# Side-chain changes in a nanobody against a MarR-type protein

A lone phenylalanine sat among the glutamates of a largely helical site on the target, an HTH marR-type domain-containing protein from Bacilli. Nanobody (VHH) variants were ranked against this site, each compared with its parent, the best design up to that step. Every structure and every shift in binding was predicted by computation, and none was confirmed by measurement.

Target sequence: MDLRKLSQLLYQIKIISQEGTALFEKKTGFSLTRYELLMFLSEHGECLQSQIQLEMKIDNAAISRHLKILEEKGYVIRKRNPENNREVFVLLSEKATKELAQCEKDHQNSNNSLCLSLSEKELIELTRLLDKLYQNTDE

Starting nanobody: QWQLVESGGGLVQAGGSLRLSCTASGFPSRYYMMGWYRQTAGNEREWVAFILPNGATDYADSVKGRFTISRDNAKNTVYLQMNSLKPEDTAVYYCAALNRYNGKISWGQGTPVTVSS

Here is the predicted structure of the unmutated complex.
Amino acid sequence: MDLRKLSQLLYQIKIISQEGTALFEKKTGFSLTRYELLMFLSEHGECLQSQIQLEMKIDNAAISRHLKILEEKGYVIRKRNPENNREVFVLLSEKATKELAQCEKDHQNSNNSLCLSLSEKELIELTRLLDKLYQNTDE
Amino acid sequence: QWQLVESGGGLVQAGGSLRLSCTASGFPSRYYMMGWYRQTAGNEREWVAFILPNGATDYADSVKGRFTISRDNAKNTVYLQMNSLKPEDTAVYYCAALNRYNGKISWGQGTPVTVSS
Repeated sequence: MDLRKLSQLLYQIKIISQEGTALFEKKTGFSLTRYELLMFLSEHGECLQSQIQLEMKIDNAAISRHLKILEEKGYVIRKRNPENNREVFVLLSEKATKELAQCEKDHQNSNNSLCLSLSEKELIELTRLLDKLYQNTDE
Repeated sequence: QWQLVESGGGLVQAGGSLRLSCTASGFPSRYYMMGWYRQTAGNEREWVAFILPNGATDYADSVKGRFTISRDNAKNTVYLQMNSLKPEDTAVYYCAALNRYNGKISWGQGTPVTVSS
């Protein structure tokens, strides 16, 4: 693949990502990153803040900002480890659990996915191709 | 840490069946895209099947109708039921999990399958 074809593909992905993220927030009320953080906690349970940072590839300053916002909105609870002041445990609140469930319900009812023009089979194939592309950028 | 352990491979005659298992540890696999790939010596790893968190499945054309991917969430395990096996299905079969949070695939160690004619 020559450089110009690669640059065109990457630019298309960039624009789609930017517009898809904005649409996601408009439809759900959550930024994509904070939604993914909440889903991570819902799926994995109570975690260390450092574990979330590592697993989600979010830098230290960014994870702190996201968790502060989520804590202020009542979506997460942060607890400092009494045996190690540098460790902060994070868990999902009951409010967040209920709102995430409602968000999923509203999405199912509205059929307003970001890929409205894609069939389920096309979405599955796109996901596979994106994974293949990502592996080629892995250093 | 995410770990995947395959089992169930072996030697089987053409027309026979095998069931591969992949047990995940370190993450709840039901929330992730899980799949099977296979590789013959000197060739690229080839996609076989995958299953999404919502239960939707898809298969490579070469195995469609013969292979079935399934999930047992209580056991944190994904299966590949391989029926009507052919010599060309001979490969090392790998379980895979896509970590959507960092974009990486986690791989198992592989389980060899040999189909004799």

Residues were numbered sequentially along each chain, without an antibody numbering scheme. In the starting model, the binder's CDR1 loop lay against target E43 and H44, and CDR2 against target I124. CDR3 stretched from the region of that phenylalanine, F40, to target D131 and D138.

Step 1. Y31K in CDR1 and N102L in CDR3 gave a poorer predicted binder than the start. Binder Y31 had rested on target E43, and N102 on target K57. The variant could not be placed reliably, so there was no evidence that the lysine paired with the glutamate.

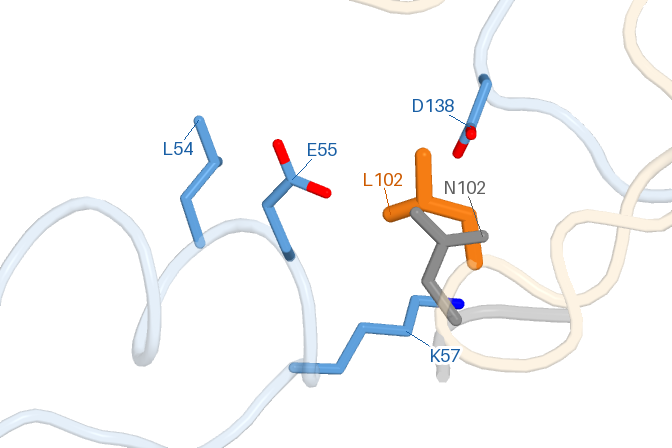
N102L beside target L54, E55, K57 and D138, with the old side chain in gray, the new one in orange and target residues in blue. Each close-up shows one of several predicted models, with close polar atoms joined by dashes; the text goes by what most predictions agree on, which may be fewer bonds.

Step 2. With Y31R, N54K and I105K, one change in each CDR, the design scored below the parent. The original residues had met target E43, E120 (only faintly) and Q135, respectively. Positive charge might seem a natural match for this acidic surface, but these additions produced no dependable model of the complex.

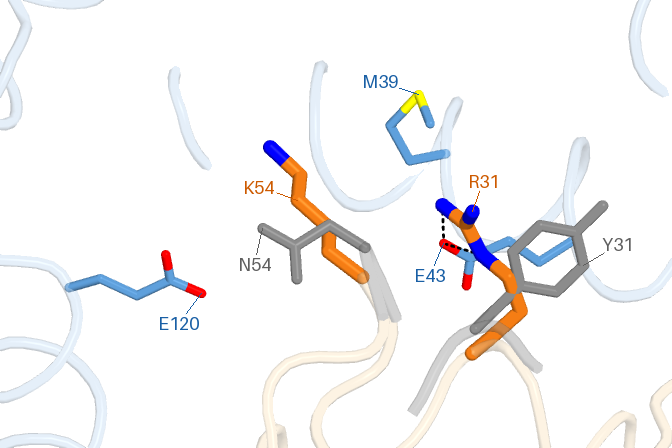
Y31R and N54K with target M39, E43 and E120.

Step 3. L98Y and I105T, both in CDR3, were predicted to be beneficial and were carried forward. Binder L98 had lain against target D131, and the larger tyrosine reached T127 as well. At position 105, contact with target Q135 gave way to a hydrogen bond with D131, which an isoleucine side chain cannot make. Elsewhere, binder W2 gained a hydrogen bond to target E55, and binder D58 settled against I124. Either change could have driven the gain.

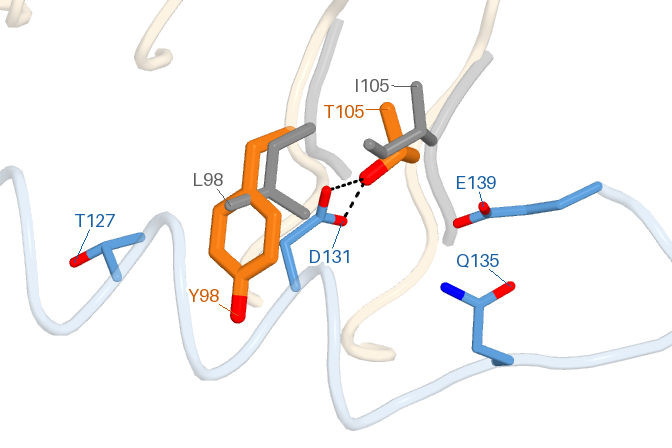
I105T and L98Y with target T127, D131, Q135 and E139.

Step 4. After T57A in CDR2 and N102R in CDR3, predicted affinity was higher, making this variant the parent. Binder A57 grazed target I124, where threonine had made no consistent contact. R102 stayed against target K57 but hydrogen-bonded to the backbone of L54 instead of E55. Hydrogen bonds from binder W2 to target E55 and from binder Y101 to target E43 disappeared, so the contacts did not readily explain the improvement.

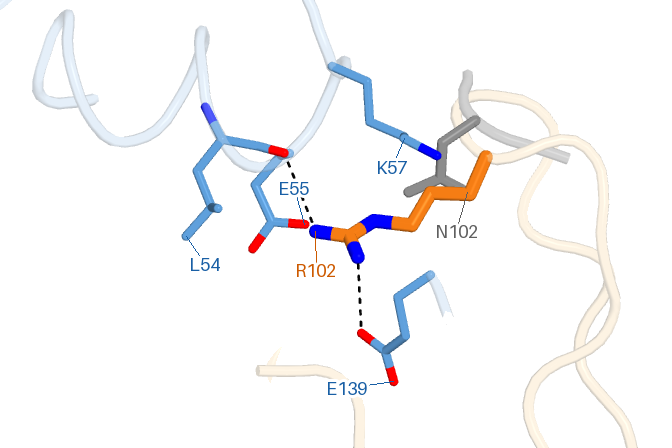
N102R with target L54, E55, K57 and E139.

Step 5. The CDR3 pair Y101T and T105Y scored far below the parent. Binder Y101 had nestled against target E36, F40 and M56, while T105 had hydrogen-bonded to target D131. No trustworthy arrangement emerged. Threonine was plausibly too small to replace the ring, and tyrosine too long to reproduce the bonding at 105.

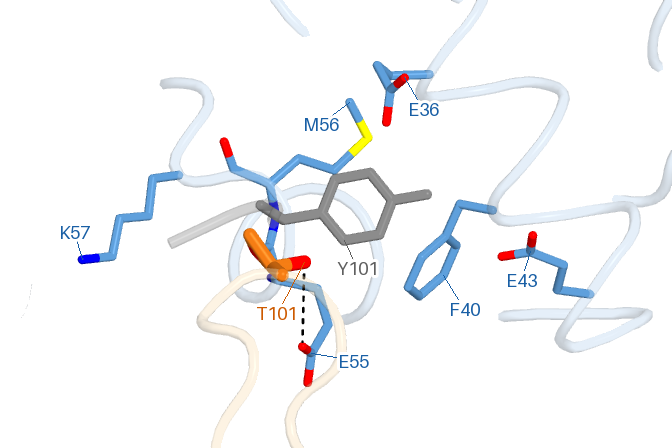
Y101T with target E36, F40, E43, E55, M56 and K57.

Step 6. P28H in CDR1 and Y101Q in CDR3 made a much poorer predicted binder, whose position on the target was uncertain. Binder P28 had leaned on target H44. Glutamine can hydrogen-bond but offers no aromatic face to target F40 and M56, a possible cause that could not be separated from the loss of proline.

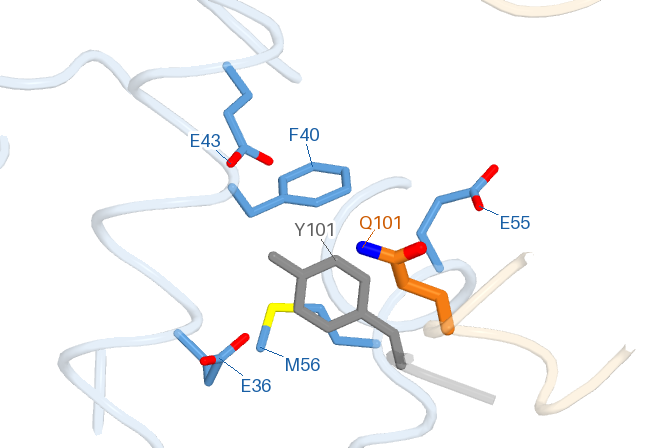
Y101Q with target E36, F40, E43, E55 and M56.

Step 7. Together, Y98L, R102L and K104V in CDR3 were predicted to be strongly deleterious. Binder Y98 had covered target T127 and D131, while R102 and K104 had hydrogen-bonded to the target backbone at L54 and T137. Purely hydrocarbon side chains cannot form such bonds, which may be why no convincing complex was found.

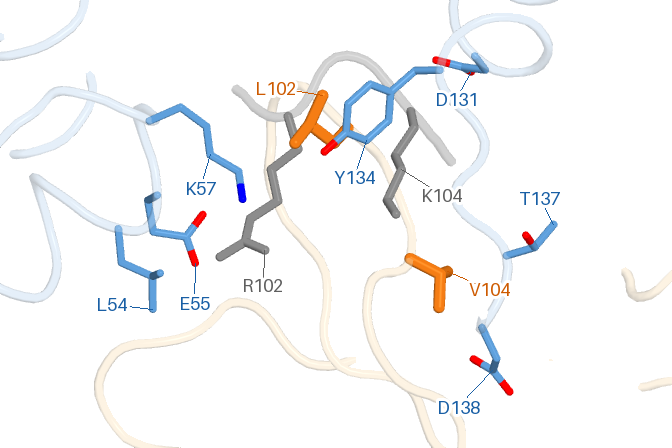
R102L and K104V with target L54, E55, K57, D131, Y134, T137 and D138.

Step 8. The CDR3 changes R100N, R102N and G103A outperformed the parent in silico by a wide margin, and all were kept. Binder position 100 gave up its salt bridge to target E43 and merely brushed E36. The restored N102 lay against target K57, with backbone hydrogen bonds involving E55 and K57, and the new methyl of A103 met target Y134. Binder N99 gained a hydrogen bond to target E55, while Y101 regained its bonds to target E43 and the F40 backbone. Shedding the long arginines may have let the loop seat better, though no single change was isolated.

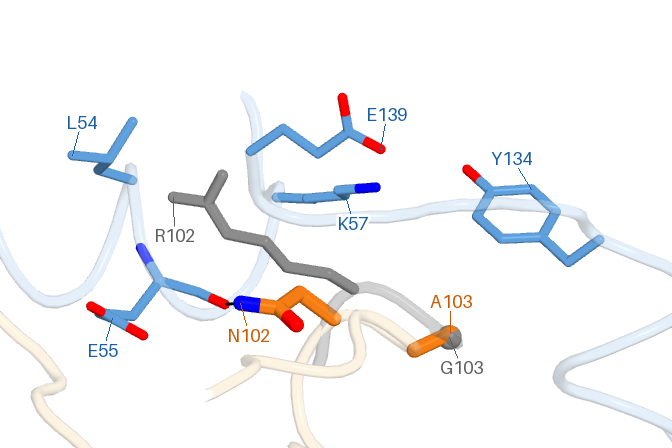
R102N and G103A with target L54, E55, K57, Y134 and E139.

Step 9. With N54Y and D58Y in CDR2, predicted affinity was far lower than for the new parent. Binder N54 had hydrogen-bonded to target E120, and D58 had sat against target K121 and I124. The variant had no reliable placement, perhaps because the bulky rings crowded a helix that short polar residues had fitted.

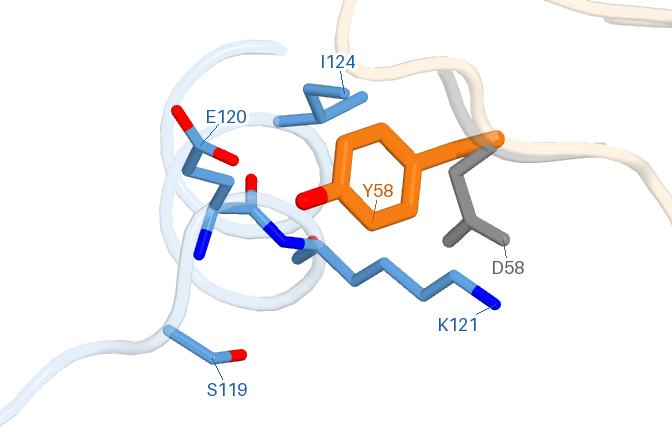
D58Y, laid onto the parent's pose, with target S119, E120, K121 and I124.

Step 10. Y32T in CDR1, with N102Y and T105Q in CDR3, underperformed severely in silico. Each replaced residue had made hydrogen bonds: Y32 with target H44, N102 with target E55 and K57, and T105 with target D131. The new contacts could not be established. All the replacements could still hydrogen-bond in principle, suggesting that length and shape mattered too.

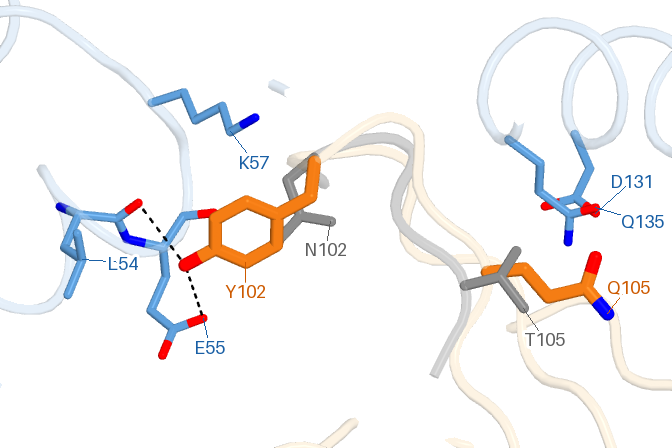
N102Y and T105Q with target L54, E55, K57, D131 and Q135.

Step 11. A variant carrying Y31F, L52V and Y101N scored far below the parent and yielded no credible complex. Binder Y31 had touched target E43, and L52 in CDR2 had spanned target E120 and I124. Asparagine probably could not match the packing and hydrogen bonding of Y101 around target F40. That fitted steps 5 and 6, although Y101 was never changed alone.

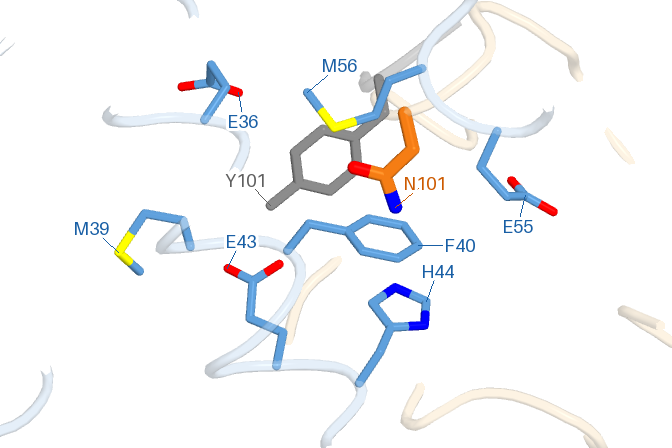
Y101N, laid onto the parent's pose, with target E36, M39, F40, E43, H44, E55 and M56.

Step 12. Combining Y31F, N100R and N102T gave a much poorer predicted binder. F31 still rested on target E43, and R100 recovered its salt bridge there. T102 stayed against target K57 but lacked the asparagine's hydrogen bonds. Binder N99 and Y101 lost theirs too, and binder K64 approached the like-charged target K121. New contacts from binder K104 to target Y134 and D138, including a salt bridge, did not compensate. As in step 8, the loop's hydrogen bonds seemed to count for more than charge pairing.

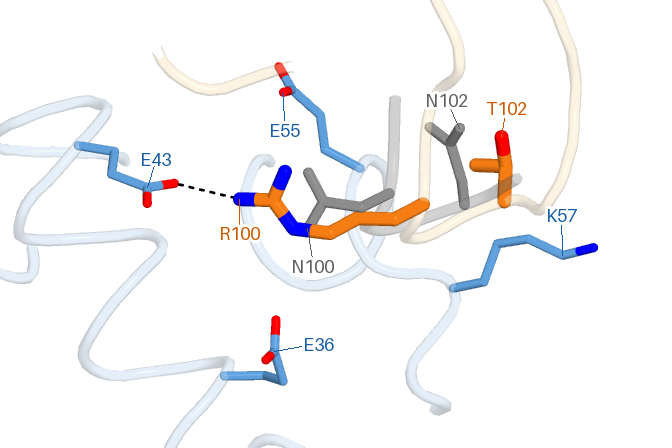
N102T and N100R with target E36, E43, E55 and K57.

Step 13. M33T, A57F and N99E, one in each CDR, were predicted to be highly deleterious. Binder M33 had lain across target I124 and T127, A57 had skimmed target K121 and I124, and N99 had hydrogen-bonded to target E55. A glutamate facing E55 would be expected to repel it, but without a dependable structure this remained conjecture.

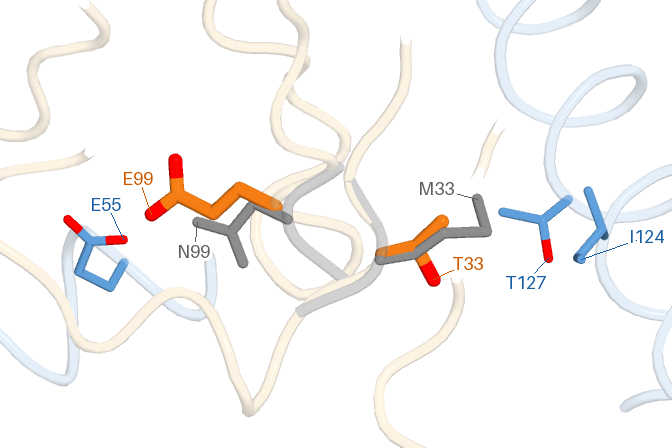
M33T and N99E, laid onto the parent's pose, with target E55, I124 and T127.

Step 14. Y31F and M33S, both in CDR1, lowered predicted affinity. Binder F31 kept its contact with target E43, whereas the small S33 lost target I124 and scarcely reached T127. Binder F50 shifted from target R128 to T127, L52 left target E120, and binder K64 again neared K121. Losing methionine's long nonpolar chain seemed the likelier cause, though the missing tyrosine hydroxyl may have contributed.

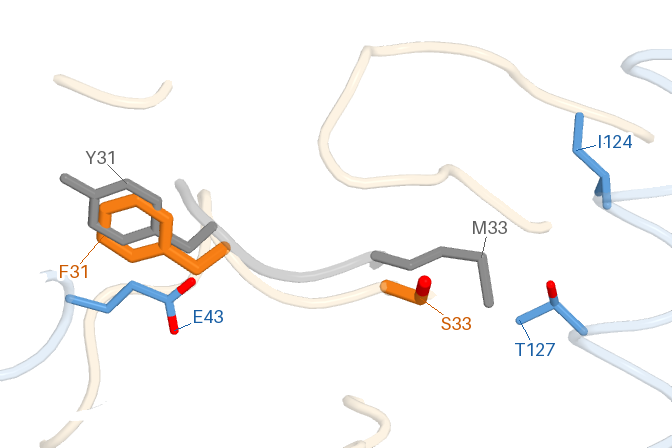
M33S and Y31F with target E43, I124 and T127.

Step 15. With P28R in CDR1 and F50D in CDR2, the design scored far below the parent and could not be positioned with any certainty. Binder P28 had met target H44, and F50 had covered target I124 and R128. Aspartate might pair with an arginine, but it would probably be a poor neighbor for the nonpolar I124.

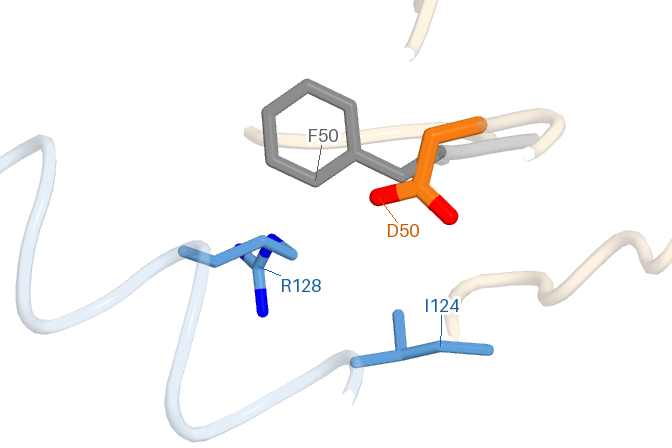
F50D with target I124 and R128.

Step 16. M33L and L52V underperformed the parent in silico by a large margin. Binder L33 retained target T127 but lost I124, while V52 retained target I124 but lost E120. Binder K64 also drew close to target K121. Both replacements were hydrophobic, so this patch appeared to require reach as well as nonpolar character.

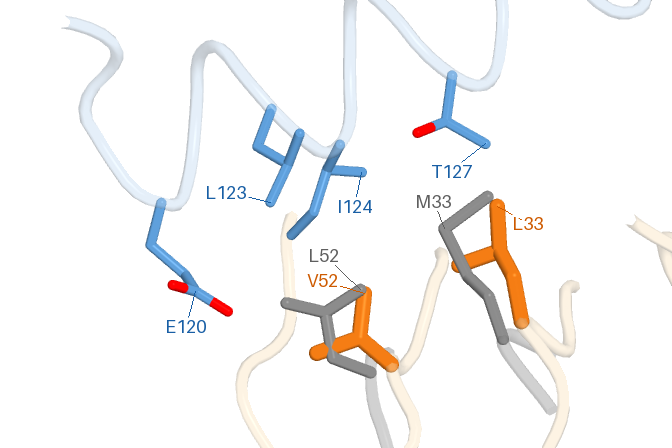
L52V and M33L with target E120, L123, I124 and T127.

Step 17. After F50R and A56S in CDR2, predicted affinity was much lower, and the binding geometry was unresolved. Binder A56 had sat against target E120. Arginine at 50 risked repelling target R128, but variants with either charge there had fared badly, which pointed more toward the loss of the ring over I124.

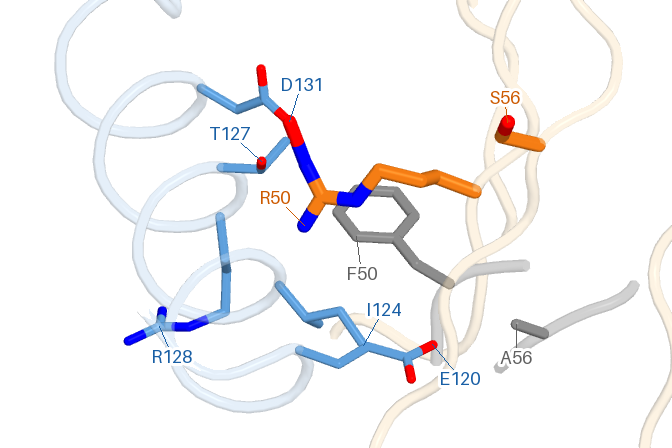
F50R and A56S with target E120, I124, T127, R128 and D131.

Step 18. Y31R and Y98L produced a far poorer predicted binder. R31 formed a salt bridge with target E43, and binder N100 gained a hydrogen bond to target E36. However, L98 touched target D131 without reaching T127, binder P28 and Y32 lost their packing against target H44, and N99 lost its bond to target E55. The new charge pair apparently could not repay the looser fit.

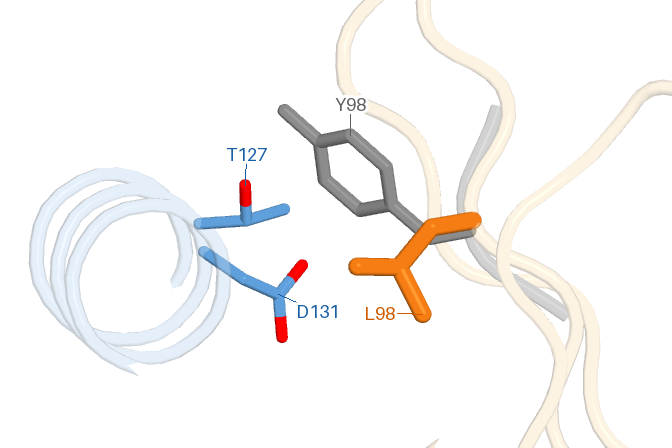
Y98L with target T127 and D131.

The best design overall came from step 8. It carried T57A, L98Y, R100N, G103A and I105T, was a far better predicted binder than the start, and had a confidently modelled interface.

Final nanobody: QWQLVESGGGLVQAGGSLRLSCTASGFPSRYYMMGWYRQTAGNEREWVAFILPNGAADYADSVKGRFTISRDNAKNTVYLQMNSLKPEDTAVYYCAAYNNYNAKTSWGQGTPVTVSS

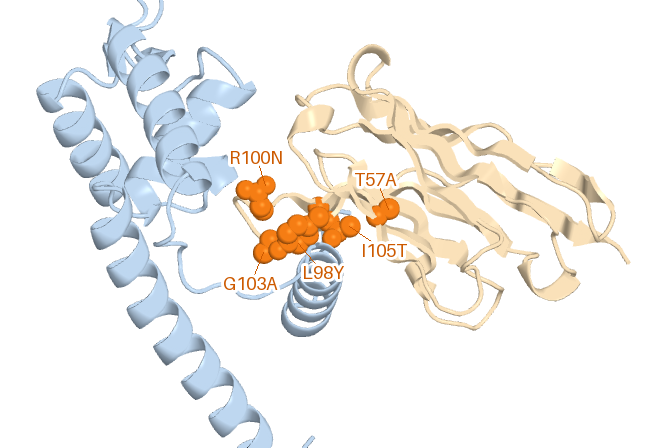
The whole final complex, with the target in pale blue, the binder in pale orange and the side chains that differ from the start as orange spheres.

Because changes always came in groups, the preferences of individual positions remained inferences. In CDR3, the predictions favored tyrosine at binder position 101, against target E36, F40 and M56, and tyrosine at 98, across target T127 and D131. Around these they favored compact residues: N99 and N102 bonding to target E55, T105 bonding to target D131, A103 against target Y134, and asparagine over arginine at 100.

Around target I124, the predictions favored nonpolar side chains with enough reach, namely binder M33, F50 and L52, bordered by short polar N54 and D58. At target E43 and H44, they favored the rings of binder P28, Y31 and Y32. They disfavored shrinking the packing residues, putting charge at 50, crowding CDR2 with extra aromatics, and trading a close, hydrogen-bonded fit for salt bridges, however inviting the acidic surface looked.